Designing an antibody Fv against thioredoxin

This site on thioredoxin poses a mixed chemical problem. Aromatic and aliphatic side chains lie among charged residues and exposed backbone groups, so a binder has to cover nonpolar surface while replacing the hydrogen bonds that nearby polar atoms otherwise make with water. All structures and binding effects here are computed, not measured.

Target sequence: MMVNEIKNSQQFEQQVLNSANPVFVDFWAECCGPCRSVSPVVEELSTEYDGKVDFVKINVDENGELAQKYSVFSIPTITIFKNGEVVSQKVGASTKESFKTMIDSALS

Starting Fv: VH: QVQLVQSGAEVRKPGASTKVSCKASGYTFTDAYYHWVRQAPGQGLEWMGIIEPKNGRTTYAQKLQGRVTMTRDTSTSTVYMELSSLRSEDTAVYYCARGLDDGRSNGYALGYWGQGTLVTVSS VL: QSVLTQPSSVSGTPGQRVTISCSGSSSNIRFNDVNWYQQLPGTAPKLLIYGDKRPSSGVPDRFSGSKSGTSASLAISGLQSEDEADYYCAAYDALSQGLVFGGGTKLTVL

Folding the sequences together gives this model.
Amino acid sequence: MMVNEIKNSQQFEQQVLNSANPVFVDFWAECCGPCRSVSPVVEELSTEYDGKVDFVKINVDENGELAQKYSVFSIPTITIFKNGEVVSQKVGASTKESFKTMIDSALS
Amino acid sequence: QVQLVQSGAEVRKPGASTKVSCKASGYTFTDAYYHWVRQAPGQGLEWMGIIEPKNGRTTYAQKLQGRVTMTRDTSTSTVYMELSSLRSEDTAVYYCARGLDDGRSNGYALGYWGQGTLVTVSS
Amino acid sequence: QSVLTQPSSVSGTPGQRVTISCSGSSSNIRFNDVNWYQQLPGTAPKLLIYGDKRPSSGVPDRFSGSKSGTSASLAISGLQSEDEADYYCAAYDALSQGLVFGGGTKLTVL
Repeated sequence: MMVNEIKNSQQFEQQVLNSANPVFVDFWAECCGPCRSVSPVVEELSTEYDGKVDFVKINVDENGELAQKYSVFSIPTITIFKNGEVVSQKVGASTKESFKTMIDSALS
Repeated sequence: QVQLVQSGAEVRKPGASTKVSCKASGYTFTDAYYHWVRQAPGQGLEWMGIIEPKNGRTTYAQKLQGRVTMTRDTSTSTVYMELSSLRSEDTAVYYCARGLDDGRSNGYALGYWGQGTLVTVSS
Repeated sequence: QSVLTQPSSVSGTPGQRVTISCSGSSSNIRFNDVNWYQQLPGTAPKLLIYGDKRPSSGVPDRFSGSKSGTSASLAISGLQSEDEADYYCAAYDALSQGLVFGGGTKLTVL
């Protein structure tokens, strides 16, 4: 398991805001069809970028305050953090290639 | 099929507040995202914010933070936008809009629009 | 003063093809869908194109959208007098955490 689930704001601060690596955040929900097509892609990417980028997922139904703070009003939403700040955000599902471009842009 | 009907035009003085309503009919009210967009005379479109009626969550344009409040009443399928501390530059047509729900879009493609509400701020 | 830059006006004659550009950045157009709106005089905007290139319901095939990098384009082929309107691009912007519109382009059919 390369993708950690964030369950509260304390874990979010520790694993996302205070991370030394860029963090790829998957905002999702249980009853989201497009989220299920994205999850396998995120797992593949978490393996490919191991040690360079941290991968987490956040259930928006269980973390409504975080979802609201980061303007997550359509799922899935992918947000990349670097040094505790949002550097890119993709609203909606996308391809593995598009996500790789987002990640590589954050690493440069 | 989806219809958004807004309240009528208003005239307000500087410093007052205005509250515009938008009644939705057609598809399910709580399964959508609603936006407010305004347009000053002769100007372009300005996004004001978004509300999710299911849970009442909102995000507002940074420029309007502290002056705008968006609410909903699920029993009447109505969303509201309230703008306080009005200034003359708030004179605009205020539109409500609903995100397109066709399974291929996200909530930021504004597929359905109300007729607009002119709010005039004058002394 | 928009985050997305459009030309203020474009003109063409009936039957011609015209394009309207929309220039943005990595915080919006590069990674997020571009939507296009048509606004006829005195009316509410109408969704024309969403998801960069998908036509909204009832939109003729002569309207098409495309995207490359941080720029998007709306093309109108077979230009008709009824196409005379204002056109806006829009996208989610990660830096402002909200929807942004281009400044709008007035299309004149000569």

Binder residues carry the prefix H: for the heavy chain or L: for the light chain, and residues without a prefix belong to thioredoxin. Numbering runs sequentially along each chain.

In the starting model, CDR-H1 and CDR-H2 gather around Phe73, CDR-H3 reaches Ser71 and Val91, and the light chain lies against the strand from Gln89 to Val91 and a neighboring helix. Each trial edits the template, meaning the best design so far, and is compared with it.

Trial 1. H:Gly107Ala adds a methyl group in CDR-H3, where the glycine only grazes Ser74. The edit is expected to enhance affinity and enters the template. The alanine rests against Ser74, which H:Tyr33 ceases to touch, while H:Arg57 and H:Ser105 gain hydrogen bonds to the backbones of Val72 and Ile75, respectively. The methyl probably fills a small gap and may also steady the loop, since alanine allows fewer backbone conformations than glycine.

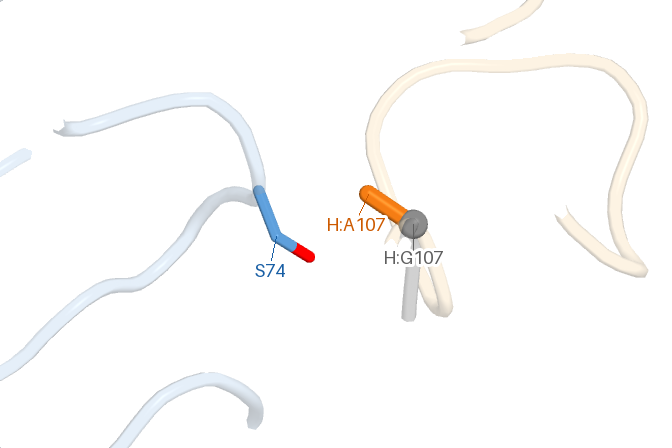
H:Gly107Ala beside Ser74, with the old side chain in gray, the new one in orange and target residues in blue. Throughout, dashed lines are the polar contacts of just the one model drawn; the text counts only contacts that most of the models share.

Trial 2. H:Tyr33Asp replaces a CDR-H1 tyrosine that lies against Phe73 and hydrogen-bonds to its backbone. The result is a large predicted loss. The variant cannot be placed reliably on the target, so its contacts are unknown. Aspartate is probably too short to do either job, and it brings a charge close to a nonpolar ring.

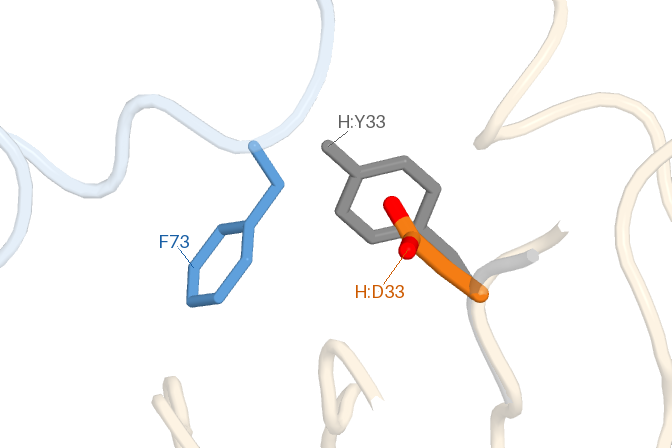
H:Tyr33Asp near Phe73, with the variant superimposed on the template's pose.

Trial 3. H:Thr58Asp, H:Ser105Met and L:Asn32Glu are made together. The CDR-H2 threonine brushes Gln68 and Phe73, and the CDR-H3 serine bonds to the Ile75 backbone. The CDR-L1 asparagine touches Lys90 and bonds to the backbones of Gln89 and Val91. The set is expected to reduce affinity sharply. H:Asp58 gains hydrogen bonds to Gln68, H:Met105 trades its bond for contact with Pro34, and L:Glu32 keeps the Val91 bond but not the one to Gln89. H:Glu52 also leaves Phe73. The lost backbone bonds may outweigh the additions, though no single edit can be blamed.

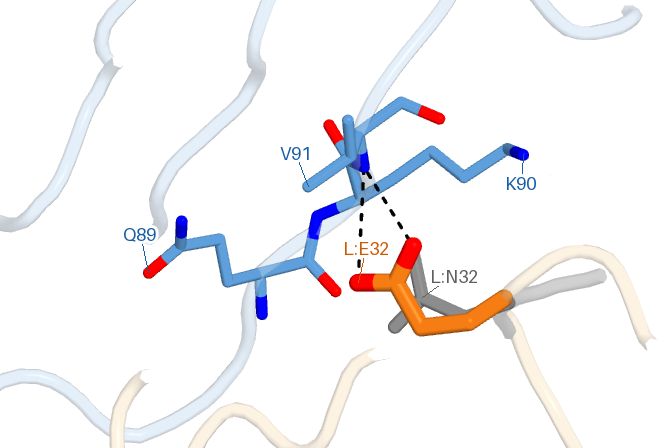
L:Asn32Glu alongside Gln89, Lys90 and Val91.

Trial 4. H:Ile50Tyr puts an aromatic ring in CDR-H2, where isoleucine sits against Phe73. Predicted affinity falls steeply. No dependable binding geometry emerges, but a plausible reading is that the longer, rigid side chain takes up room that Phe73 needs.

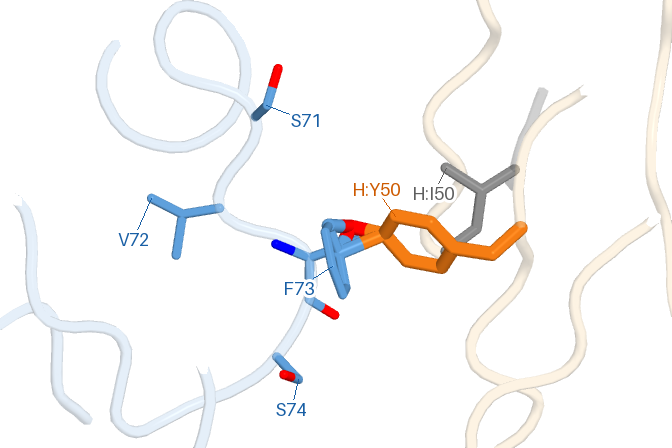
H:Ile50Tyr with Ser71, Val72, Phe73 and Ser74.

Trial 5. L:Tyr92Glu changes a CDR-L3 tyrosine that hydrogen-bonds to Gln89 and covers both Gln89 and Val91. A large loss is predicted, and the model leaves the variant's placement uncertain. Glutamate can accept hydrogen bonds, but it probably cannot replace the broad face that the ring presents to this strand.

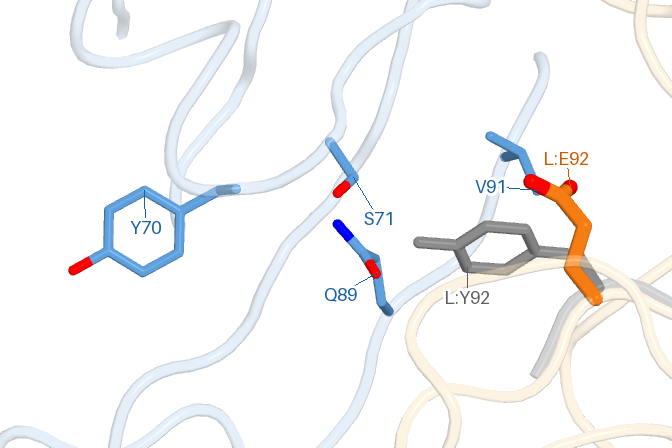
L:Tyr92Glu overlaid on the template's pose, near Tyr70, Ser71, Gln89 and Val91.

Trial 6. L:Tyr92Lys puts a positive charge in place of the same tyrosine at Gln89 and Val91. This edit is expected to reduce affinity greatly. Lysine still bonds to Gln89, touches Val91 and adds a bond to the Ser71 backbone. Elsewhere some contacts form, but H:Arg57 loses its Val72 bond and L:Asn32 leaves Lys90. These changes do not readily explain so large a drop. Since both charges fare badly, the position seems to prefer a neutral ring.

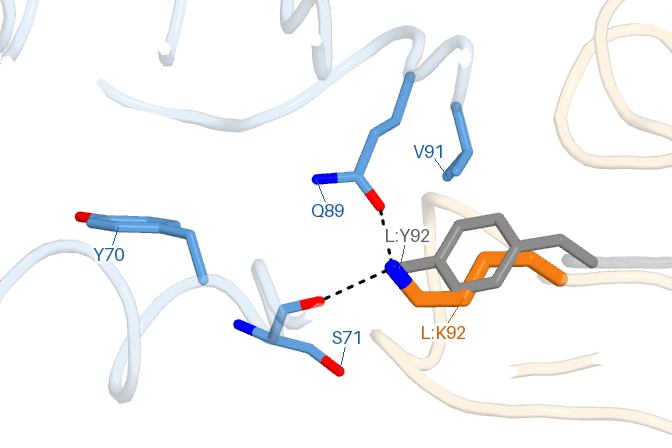
L:Tyr92Lys among Tyr70, Ser71, Gln89 and Val91.

Trial 7. H:Ile50Trp exchanges the isoleucine next to Phe73 for tryptophan. The predicted loss is large, and the variant has no trustworthy docked arrangement. Together with the tyrosine result, this suggests that the space beside Phe73 is too tight for a bulky ring at this position.

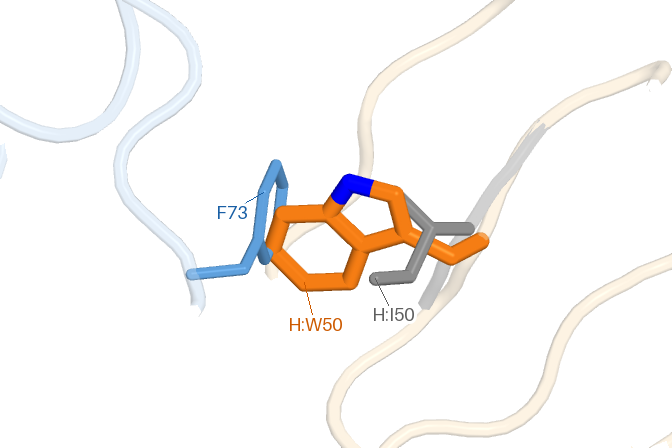
H:Ile50Trp next to Phe73, with the variant aligned to the template's pose.

Trial 8. H:Ile50Ala, H:Thr59Ile and L:Gln97Glu alter two CDR-H2 residues that touch Phe73 and a CDR-L3 glutamine that touches Ser71. The threonine also hydrogen-bonds to Ser71. Predicted affinity is essentially unchanged, and the template stays as it is. H:Ala50 still reaches Phe73, H:Ile59 meets Ser71 and Phe73, and L:Glu97 now bonds to Ser71, while CDR-H3 loses two hydrogen bonds. A smaller residue at H:50 appears tolerable in this company, although gains and losses may be canceling.

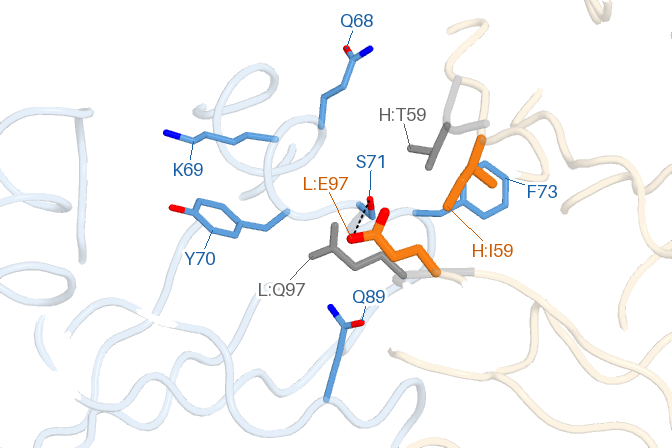
H:Thr59Ile and L:Gln97Glu with Gln68, Lys69, Tyr70, Ser71, Phe73 and Gln89.

Trial 9. H:Arg104Leu replaces a CDR-H3 arginine that forms a salt bridge with Asp61, leans on Ile75 and pairs with it backbone to backbone. The edit is expected to reduce affinity. Leucine instead contacts Pro34 and bonds through its backbone to Ser74, and H:Arg57 loses its Val72 bond. The new nonpolar contact probably does not repay the lost charge pair and hold on Ile75.

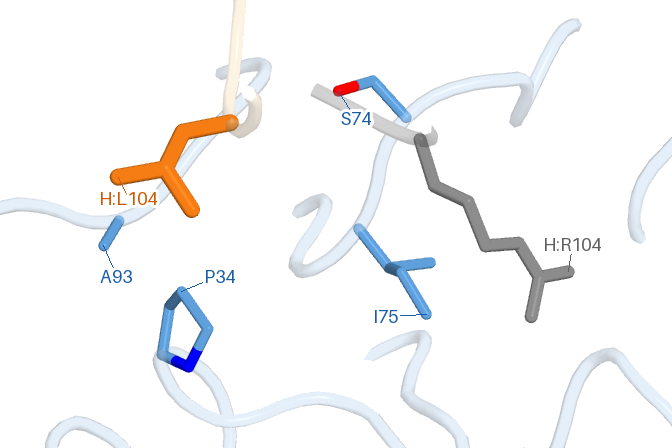
H:Arg104Leu near Pro34, Ser74, Ile75 and Ala93, with the template superimposed on the variant's pose.

Trial 10. H:Glu52Val places a short, branched hydrophobe in CDR-H2, where glutamate lies along Phe73. A large predicted loss follows. Valine still touches Phe73, but H:Arg57 loses both that ring and the Val72 backbone, and H:Asn106 loses a bond to Ser74. The glutamate may help to position its neighbors, perhaps by attracting H:Arg57, which valine cannot do.

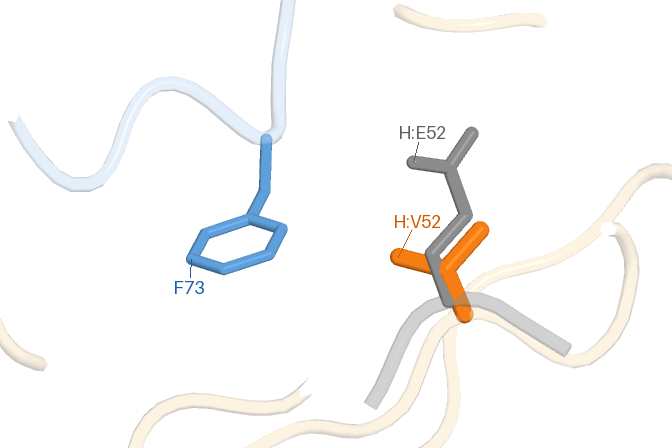
H:Glu52Val beside Phe73.

Trial 11. H:Thr58Asn, L:Asp33Ile and L:Tyr92Ser change the threonine that skims Gln68 and Phe73, a CDR-L1 aspartate salt-bridged to Lys90, and the tyrosine over Gln89 and Val91. Together they are expected to reduce affinity severely. H:Asn58 bonds through its backbone to Gln68, but L:Ile33 makes no lasting contact and L:Ser92 hardly reaches Val91. Although L:Phe31 picks up Lys90, the two light-chain edits seem the likelier cause, in unknown proportions.

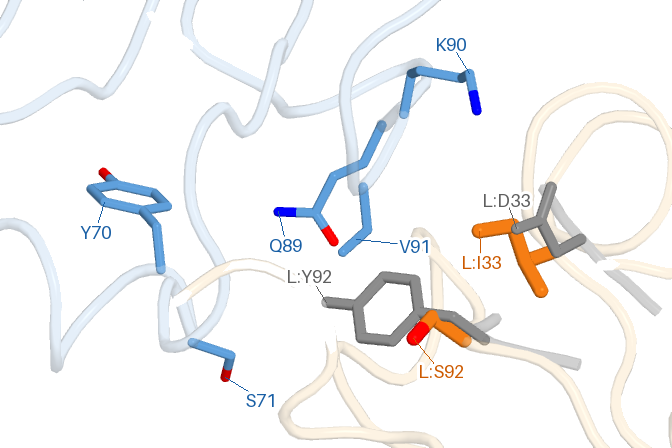
L:Tyr92Ser and L:Asp33Ile with Tyr70, Ser71, Gln89, Lys90 and Val91.

Trial 12. H:Arg57Tyr, L:Arg30Glu and L:Asn32Asp are combined. The CDR-H2 arginine touches Phe73 and bonds to the Val72 backbone, the CDR-L1 arginine just reaches Thr101 and Ser105, and the asparagine bonds to the Gln89 and Val91 backbones. The outcome is a predicted loss. H:Tyr57 lies against Gly64 and Gln68 instead, L:Glu30 stays peripheral, and L:Asp32 keeps only the Val91 bond of the two. Both acids tried at L:32 drop the Gln89 bond, plausibly because a carboxylate lacks the amide's hydrogen-bond donor, but neither is tested alone.

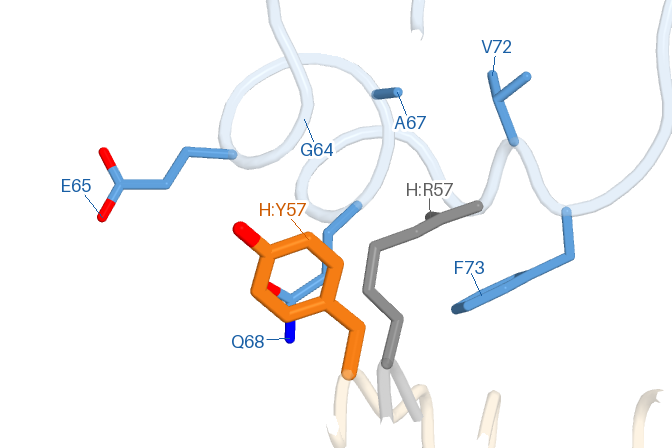
H:Arg57Tyr amid Gly64, Glu65, Ala67, Gln68, Val72 and Phe73.

Trial 13. L:Gln97Arg lengthens the CDR-L3 side chain that rests on Ser71 and makes it positive. This gives a predicted gain, and the edit joins the template. Arginine retains Ser71, adds contact with Tyr70 and hydrogen-bonds to the Lys69 backbone. Its reach and donor groups probably let it engage a carbonyl that glutamine leaves unused.

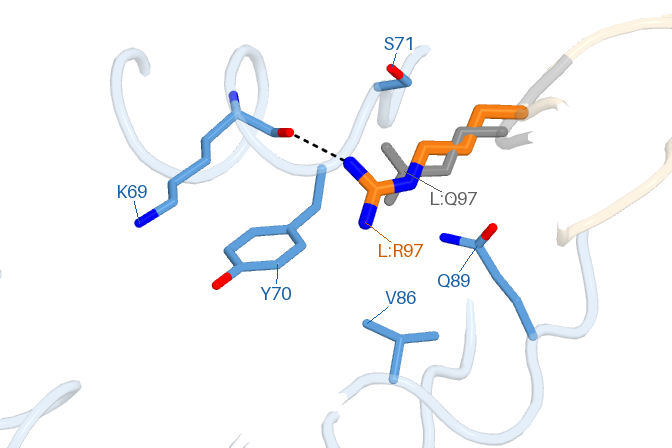
L:Gln97Arg with Lys69, Tyr70, Ser71, Val86 and Gln89.

Trial 14. L:Asp33Gln substitutes a neutral amide for the aspartate paired with Lys90. It is expected to reduce affinity by a wide margin. Glutamine finds no stable partner on the target, L:Asn32 slips off Lys90, and H:Arg57 shifts from Val72 and Phe73 to Gly64. As with isoleucine here, the missing negative charge near Lys90 is a likely cause, though the wider rearrangement may contribute.

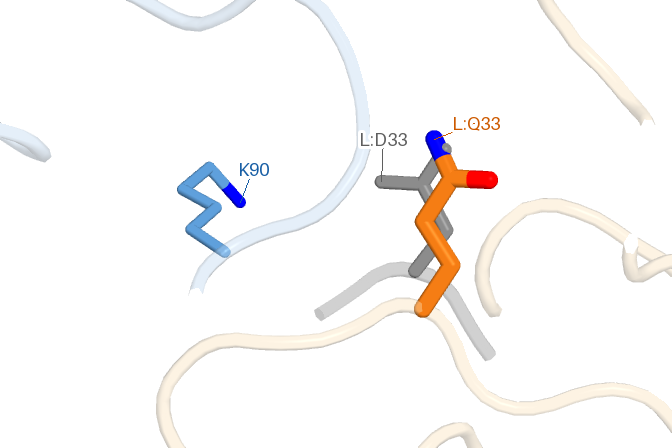
L:Asp33Gln near Lys90.

Trial 15. H:Arg57Val, H:Ser105Glu and H:Ala109Ile change the arginine at Val72 and Phe73, the serine bonded to the Ile75 backbone, and a CDR-H3 alanine with no regular target contact. A loss of affinity is predicted. H:Val57 touches Gln68 and Phe73 but makes no bond to Val72. H:Glu105 meets Pro34 and bonds through its backbone to Ser74, while H:Ile109 does not engage the target. The missing Val72 bond, also absent with tyrosine at H:57, is one possible explanation.

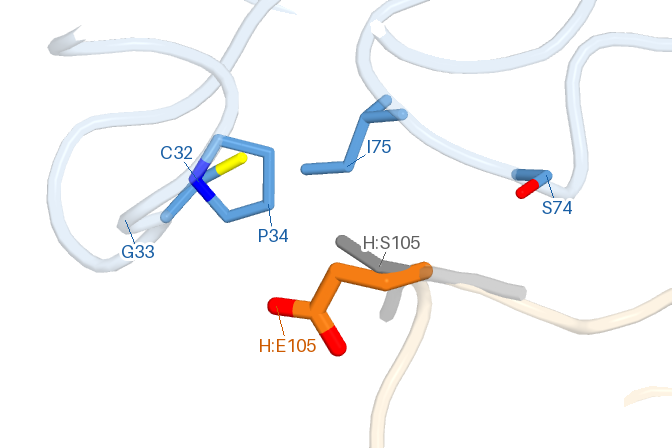
H:Ser105Glu with Cys32, Gly33, Pro34, Ser74 and Ile75.

Trial 16. H:Ser105Glu and H:Ala109Ile are now paired with L:Asp52Asn in CDR-L2. Of the three old residues, only the serine has a steady target contact, its bond to the Ile75 backbone. The combination is expected to enhance affinity and becomes the template. H:Glu105 rests on Pro34, and the other two still make no consistent contact. H:Thr59 gains a bond to Ser71, while the salt bridge from L:Asp33 to Lys90 disappears. The contacts do not clearly explain the gain. The contrast with trial 15 suggests that keeping H:Arg57 matters, but L:Asp52Asn could also account for the difference.

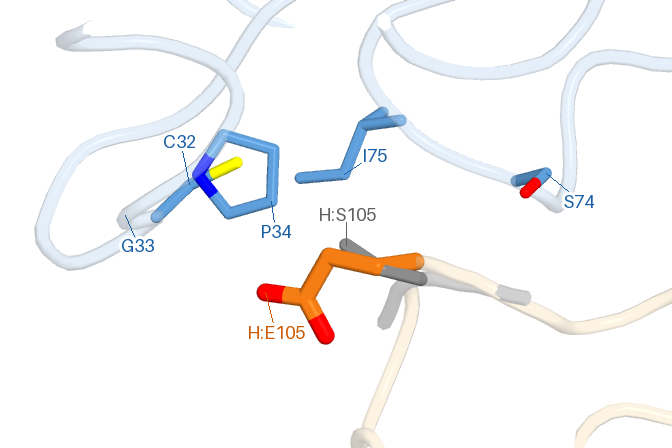
H:Ser105Glu in this variant, beside Cys32, Gly33, Pro34, Ser74 and Ile75.

The best design overall carries H:Ser105Glu, H:Gly107Ala, H:Ala109Ile, L:Asp52Asn and L:Gln97Arg. It shows a large predicted gain over the start, and its interface is modeled with confidence.

Final Fv: VH: QVQLVQSGAEVRKPGASTKVSCKASGYTFTDAYYHWVRQAPGQGLEWMGIIEPKNGRTTYAQKLQGRVTMTRDTSTSTVYMELSSLRSEDTAVYYCARGLDDGRENAYILGYWGQGTLVTVSS VL: QSVLTQPSSVSGTPGQRVTISCSGSSSNIRFNDVNWYQQLPGTAPKLLIYGNKRPSSGVPDRFSGSKSGTSASLAISGLQSEDEADYYCAAYDALSRGLVFGGGTKLTVL

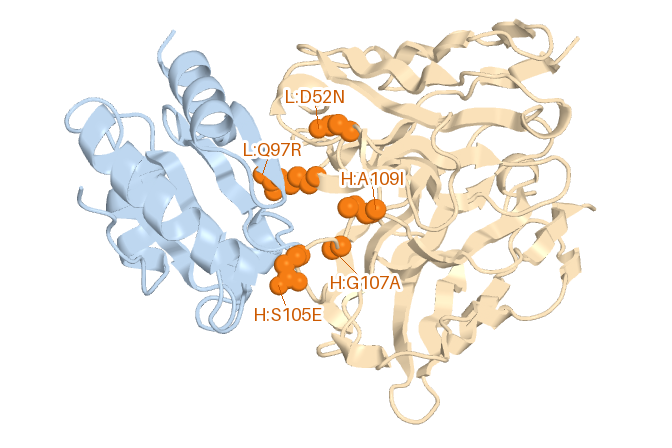
The whole final complex, with thioredoxin in pale blue, the Fv in pale orange and side chains that differ from the start as orange spheres.

The predictions favor a binder that fits closely around Phe73. That means tyrosine at H:33, a modest aliphatic residue at H:50, glutamate at H:52 and probably arginine at H:57 to reach the Val72 backbone. On either side, they favor a methyl at H:107 against Ser74, arginine at H:104 for Asp61 and Ile75, and arginine at L:97 for Tyr70 and the Lys69 backbone.

Along the strand from Gln89 to Val91, they favor tyrosine at L:92 and, less certainly, asparagine at L:32. Aspartate is preferred at L:33, although its salt bridge is absent from the final model and may not be the whole reason. The edits at H:105, H:109 and L:52 are supported only as a group.

The predictions argue against large rings at H:50, charged replacements for H:Tyr33 or L:Tyr92, and nonpolar replacements for H:Glu52 or H:Arg104, even though both lie against nonpolar target residues.